A binder for this site on the DUF2187 domain-containing protein faced a mixed chemical problem. Aromatic and aliphatic side chains on the target's strands lay among lysine, arginine and glutamate, so covering the greasy surface also meant accommodating charges that are costly to take out of water.

The target sequence: MKIKVGQKIKVNVVELKEKKEKFGVIEGIYEHHILINFGAYKSSINKAEIIAGEKFFVRKNREWIKVDKENL

The starting binder, a nanobody: EVQLVESGGGLVQPGRSLTLSCAASGFTVRYEQMGWYRQAPGKQRELVAAIFGEFIDYADSVKGRFTISRDNAKNSIYLQMNSLRPEDTALYYCAADTIGNDFNYWGQGTQVTVSS

All structures and outcomes here were predicted by computation, and none came from an experiment. Numbering runs sequentially along each chain rather than following an antibody scheme.

The nanobody began with all three binding loops on the target: CDR1 through Gly26 and residues 30 to 33, CDR2 through Phe52 and Phe55, and CDR3 through Asp97 and Thr98. Each variant was made from, and compared with, the best design so far, called the reference.

## Variant 1: positions 55 and 97

With phenylalanine 55 changed to histidine and aspartate 97 to tyrosine, predicted engagement with the target faded. Phe55 had rested against the target's Val25 and Asn37, while Asp97 had formed a salt bridge, a pairing of opposite charges, with its Lys8. The variant could not be placed reliably, and either the more polar ring or the missing charge could have been responsible.

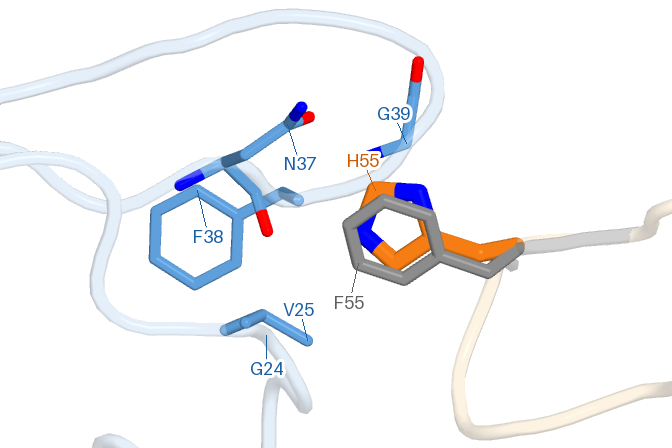
Phenylalanine 55 to histidine, laid onto the earlier design's pose near target Val25 and Asn37, with the old side chain gray, the new one orange and target residues blue. Here and below, any dashes link polar atoms that lie close in one sampled model; some don't hold up in repeat predictions, and the text doesn't count them.

## Variant 2: position 31

Changing tyrosine 31 to leucine was predicted to compromise binding. The tyrosine had nestled against the target's Phe23, Arg59 and Trp64. No dependable pose emerged with leucine, which is hydrophobic but lacks the broad, flat face that probably suited these neighbours.

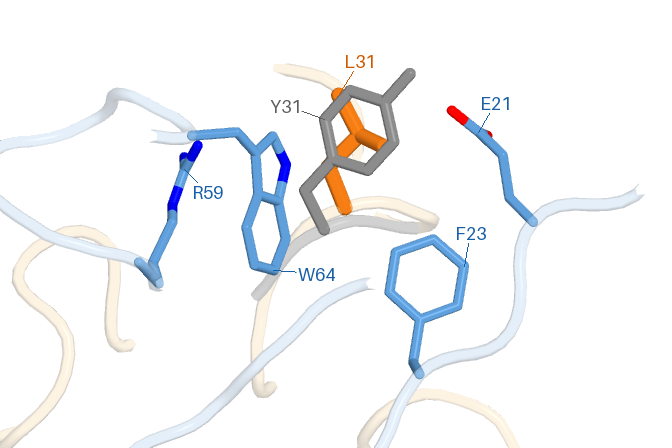
Tyrosine 31 to leucine, beside target Phe23, Arg59 and Trp64.

## Variant 3: position 54

What glutamate 54 to methionine did to modelled binding was weaken it. Glu54 had only grazed the target's loop of Phe38, Gly39 and Ala40, and the variant's placement was uncertain. Such faint contacts did not explain the loss.

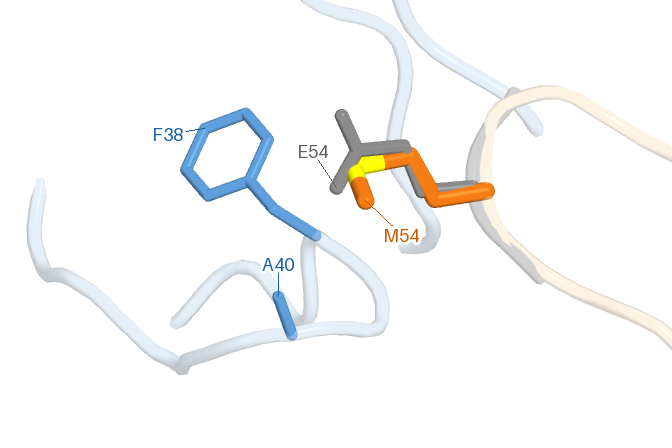
Glutamate 54 to methionine, near target Phe38 and Ala40.

## Variant 4: position 55

The phenylalanine 55 to tyrosine variant was predicted to engage the target more strongly, and it became the reference. Tyrosine kept the ring against the target's Val25 and Asn37 while adding a hydroxyl, which may have suited this partly polar patch.

Elsewhere, the binder's Tyr31 gained a backbone hydrogen bond to target Arg59, and its Ile99 bonded backbone to backbone with target Asn61, although its Phe52 lost touch with target Val25. The benefit may therefore have come from a small resettling of the whole interface.

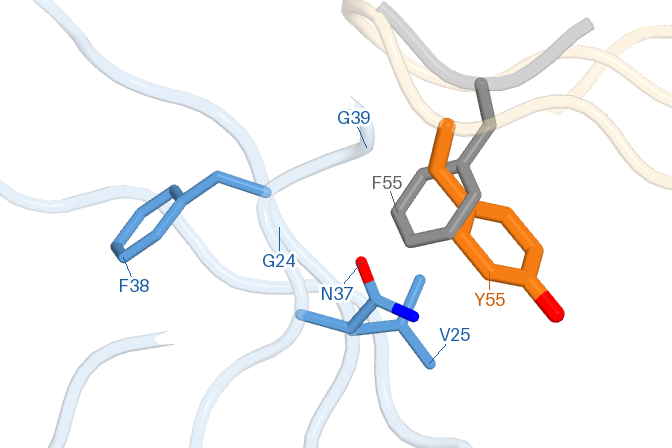
Phenylalanine 55 to tyrosine, beside target Val25 and Asn37.

## Variant 5: position 54

Changing glutamate 54 to isoleucine was expected to compromise binding severely. Glutamate had merely brushed target residues 38 to 40, and the variant had no trustworthy pose. Isoleucine branches close to the backbone and might have strained CDR2, but the contacts offered no explanation.

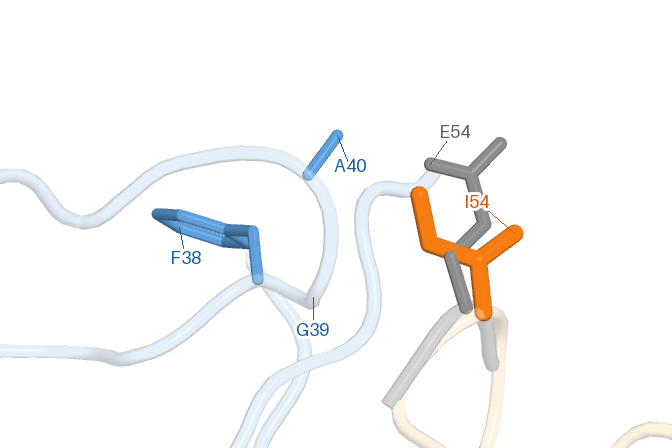
Glutamate 54 to isoleucine, near target Phe38, Gly39 and Ala40.

## Variant 6: position 52

The computed effect of phenylalanine 52 to serine was to weaken binding greatly. The ring had spanned the target's Lys8, Ile9, Phe23 and Gly24, bridging two strands. The new arrangement was unclear, but a small, polar serine probably left much of that surface uncovered.

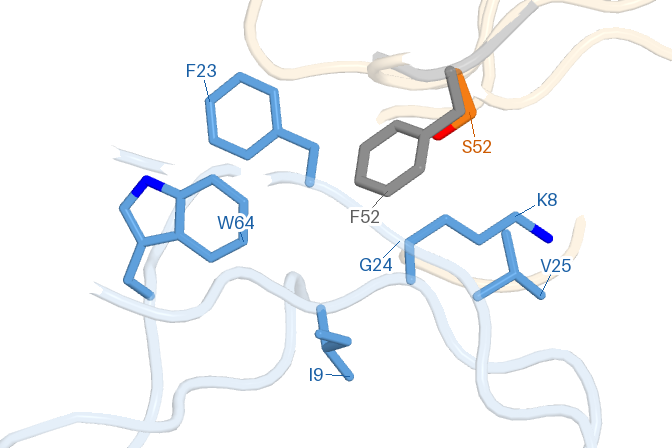
Phenylalanine 52 to serine, laid onto the earlier design's pose among target Lys8, Ile9, Phe23 and Gly24.

## Variant 7: position 98

With threonine 98 changed to leucine, predicted engagement intensified, and Leu98 joined Tyr55 in the reference. Threonine had made backbone hydrogen bonds with the target's Asn61 and Arg62 and leaned against the latter. Leucine kept both interactions with Arg62 but lost the bond to Asn61. The contacts alone did not explain the gain, though leucine may have better matched the hydrocarbon stem of the arginine.

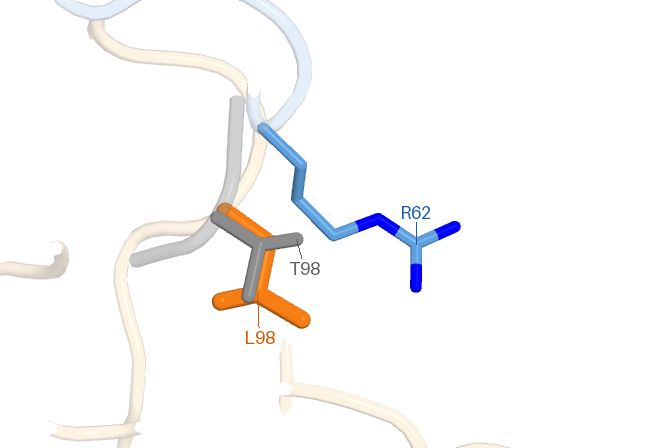
Threonine 98 to leucine, beside target Arg62.

## Variant 8: position 32

Changing glutamate 32 to glutamine was predicted to impair binding badly. Glu32 had formed a salt bridge with the target's Arg59, and the variant found no convincing pose. Because glutamine is nearly the same shape but neutral, the lost charge was the likeliest cause.

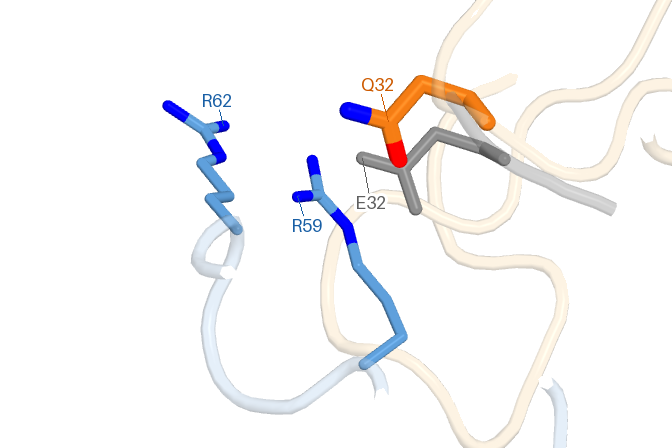
Glutamate 32 to glutamine, near target Arg59 and Arg62.

## Variant 9: position 30

What arginine 30 to leucine did to computed binding was weaken it. Arginine had both lain against the target's Phe23 and paired with its Glu21. Leucine preserved the Phe23 contact but could not make the salt bridge, suggesting that packing was only part of this position's contribution.

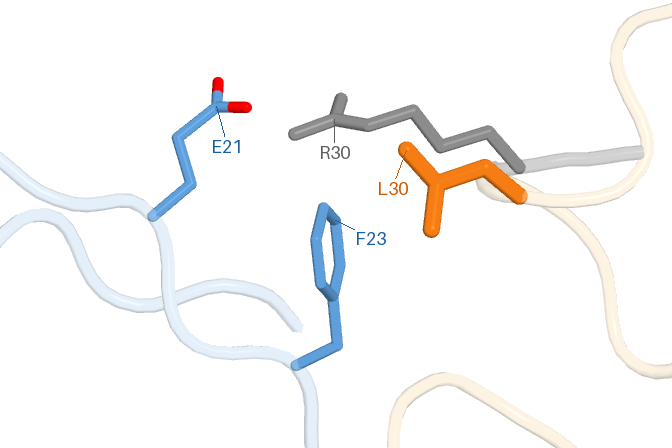
Arginine 30 to leucine, beside target Glu21 and Phe23.

## Variant 10: position 31

The tyrosine 31 to glutamate variant's predicted engagement fell sharply. Tyrosine had contacted the target's Phe23, Arg59 and Trp64, with a backbone hydrogen bond to Arg59. An acid might seem a natural partner for that arginine, but no reliable pose resulted, and charge apparently could not substitute for the ring.

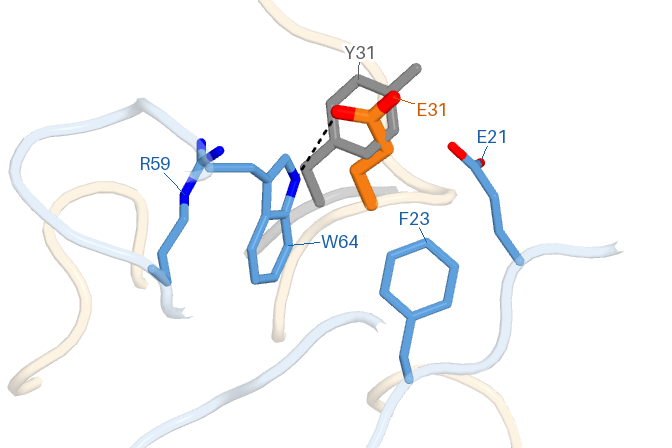
Tyrosine 31 to glutamate, among target Glu21, Phe23, Arg59 and Trp64.

## Variant 11: positions 30 and 55

Together, arginine 30 to lysine and tyrosine 55 to arginine were expected to compromise binding heavily. Arg30 had engaged the target's Glu21 and Phe23, and Tyr55 its Val25, Asn37 and Gly39. The new contacts were uncertain. Lysine kept the charge without arginine's flat tip, while Arg55 brought a charge to an uncharged patch, and the two effects could not be separated.

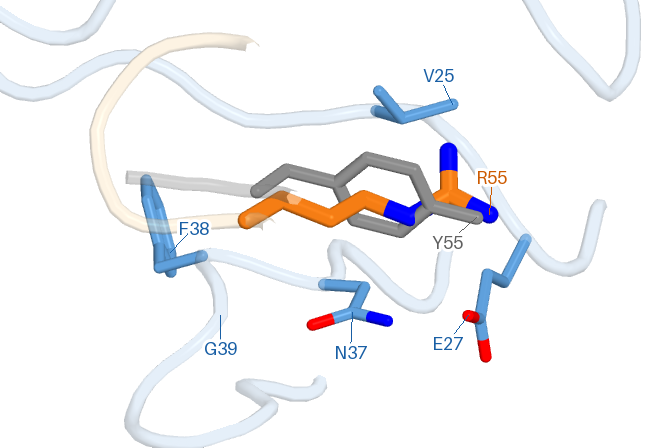
Tyrosine 55 to arginine, near target Val25, Glu27, Asn37 and Gly39.

## Variant 12: positions 30 and 98

The joint effect of arginine 30 to tyrosine and leucine 98 to tryptophan was much weaker predicted binding. Tyrosine could not reproduce the salt bridge to the target's Glu21, and tryptophan may have been too bulky for leucine's place against its Arg62. With two replacements and no settled pose, neither could be singled out.

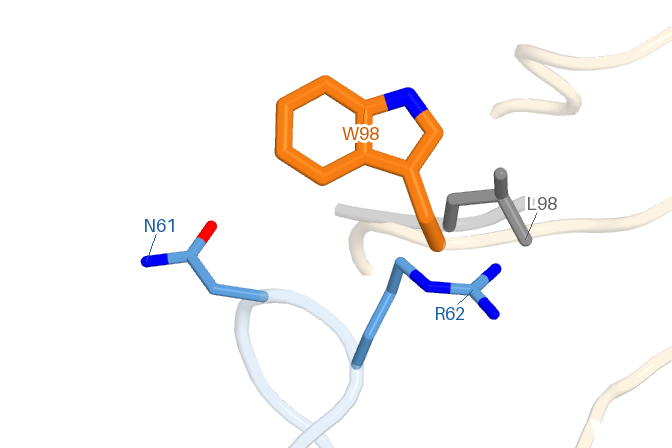
Leucine 98 to tryptophan, beside target Asn61 and Arg62.

## Variant 13: position 54

Glutamate 54 to isoleucine came up again, now alongside Leu98, and modelled engagement again dropped steeply. The variant could not be positioned with confidence, and glutamate's glancing contact with target residues 38 to 40 still did not account for the penalty.

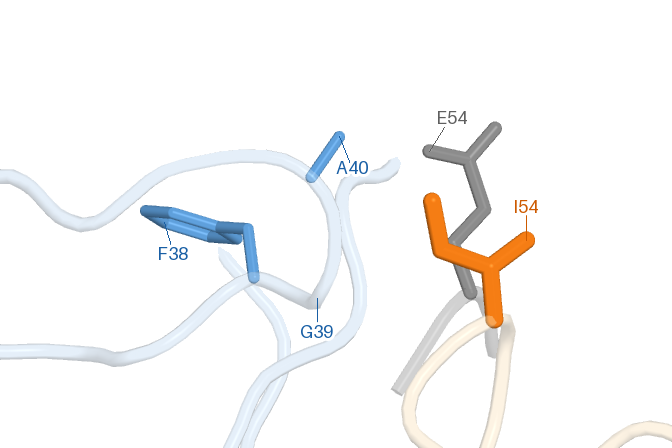
Glutamate 54 to isoleucine, beside target Phe38, Gly39 and Ala40.

## Variant 14: positions 31 and 53

Changing tyrosine 31 to arginine and glycine 53 to arginine was predicted to damage binding severely. The first removed the ring that met the target's Phe23, Arg59 and Trp64, and risked repelling Arg59. The second put a long side chain where glycine had just skimmed Phe23. Either could have disrupted the fit, which was left undefined.

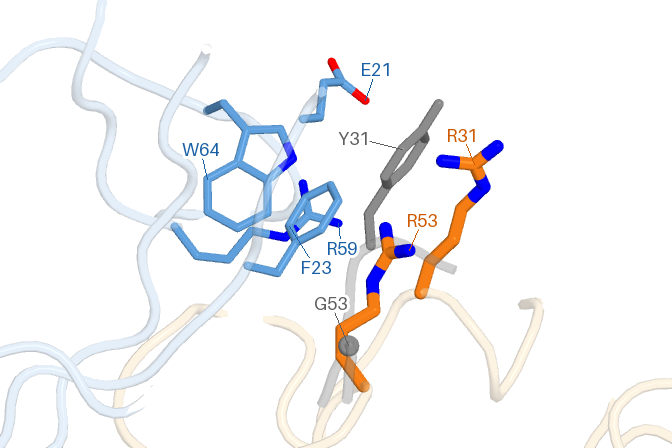
Tyrosine 31 to arginine and glycine 53 to arginine, with target Phe23, Arg59 and Trp64.

## Variant 15: position 99

What isoleucine 99 to tyrosine did to expected binding was weaken it greatly. Ile99 had bonded backbone to backbone with the target's Asn61, which tyrosine could in principle also do, so that contact did not explain the result. The larger side chain may have shifted CDR3, but there was no credible pose to check.

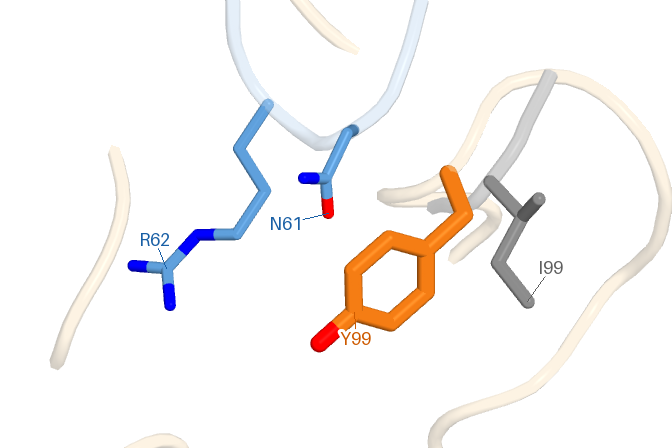
Isoleucine 99 to tyrosine, near target Asn61 and Arg62.

## Variant 16: position 33

The glutamine 33 to phenylalanine variant's predicted engagement faded drastically. Gln33 had lain against the target's Lys8 and, in the starting design, hydrogen bonded to it. The variant's geometry was doubtful, but a rigid ring probably suited this spot less than a flexible, polar amide did.

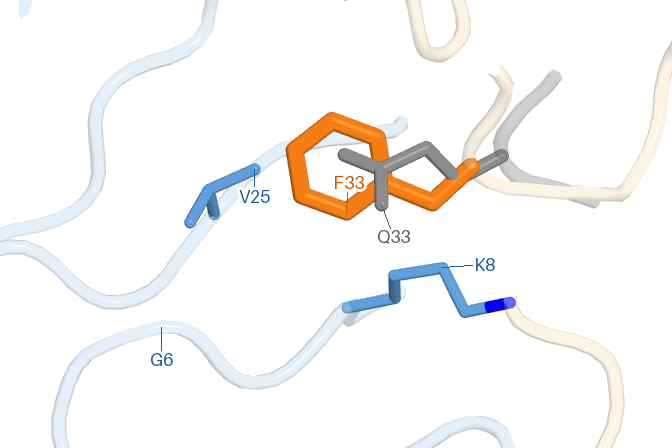
Glutamine 33 to phenylalanine, near target Gly6, Lys8 and Val25.

## Variant 17: position 31

Changing tyrosine 31 to glutamine was computed to leave binding far poorer. No clear arrangement replaced tyrosine's contacts with the target's Phe23, Arg59 and Trp64. Since neutral glutamine and hydrophobic leucine had both lost ground, as had glutamate, the missing aromatic side chain looked like the common cause.

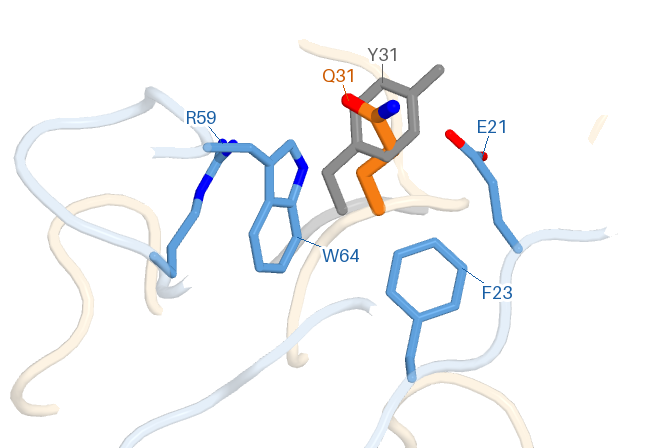
Tyrosine 31 to glutamine, beside target Phe23, Arg59 and Trp64.

## Variant 18: positions 32 and 55

The combined effect of glutamate 32 to aspartate and tyrosine 55 to valine was to strengthen predicted binding, and both entered the reference. Asp32 retained the salt bridge to the target's Arg59 and now also packed against it. Val55 stayed on the target's Val25 and Asn37, trading contact with Gly39 for Phe38.

The shorter acid may have fitted the arginine more snugly, or compact valine may have sat better on its patch. Neither replacement was tried alone, so the credit belonged to the pair.

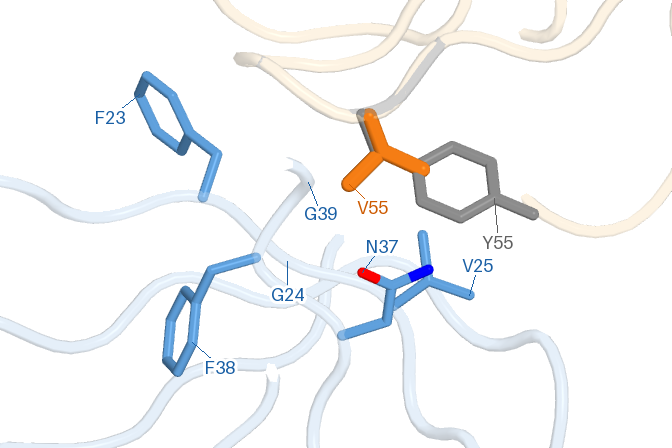
Tyrosine 55 to valine, beside target Val25, Asn37, Phe38 and Gly39.

## Variant 19: position 54

With glutamate 54 changed to tryptophan, predicted engagement declined, and the reference stood. Despite its size, tryptophan only brushed the target's Phe38 and Gly39, and it lost glutamate's faint touch on Ala40. These contacts explained little, though a largely exposed position might simply have favored a charged side chain over a greasy one.

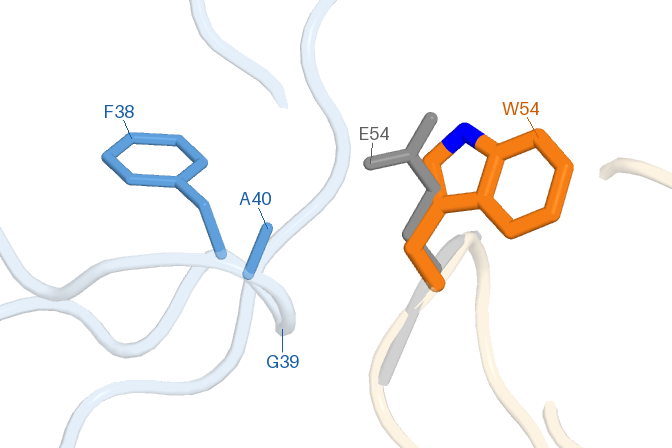
Glutamate 54 to tryptophan, near target Phe38 and Gly39.

## What the predictions favored

The best design was variant 18, which carried Asp32, Val55 and Leu98. Its predicted binding was far better than the start's, and its interface was modelled with moderate confidence.

Its sequence: EVQLVESGGGLVQPGRSLTLSCAASGFTVRYDQMGWYRQAPGKQRELVAAIFGEVIDYADSVKGRFTISRDNAKNSIYLQMNSLRPEDTALYYCAADLIGNDFNYWGQGTQVTVSS

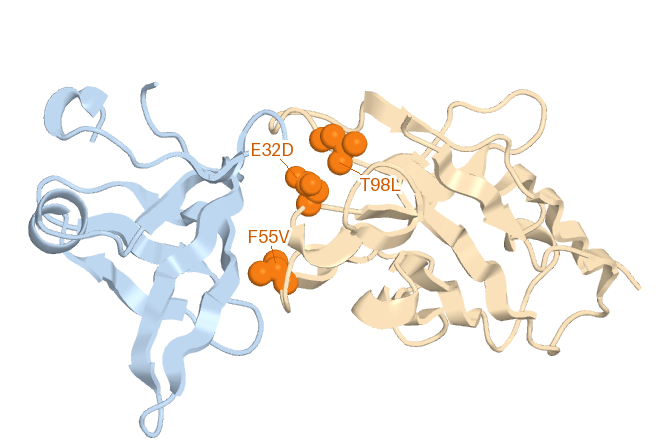
The whole final complex, with the target pale blue, the binder pale orange and the side chains that differ from the start as orange spheres.

The predictions favored two aromatic anchors around the target's Phe23: the binder's Tyr31, which also met target Arg59 and Trp64, and its Phe52, which also covered target Lys8 and Gly24. Beside these they favored complementary charges, with arginine at binder position 30 for target Glu21 and an acid at 32 for target Arg59. Glutamine at 33 supplied a polar partner for target Lys8, whose starting salt bridge with binder Asp97 was absent from the final model.

Binder position 55 accommodated uncharged tyrosine or valine against target Val25 and Asn37, with valine tested only alongside Asp32. The target's Asn61 and Arg62 were held by backbone hydrogen bonds involving binder Gly26, Leu98 and Ile99, and leucine was preferred to threonine at 98.

The changes to avoid in the binder, on these predictions, were removing either aromatic anchor, neutralizing position 30 or 32, putting an aromatic ring at 33 or 99, and making Glu54 hydrophobic, however little it appeared to touch the target.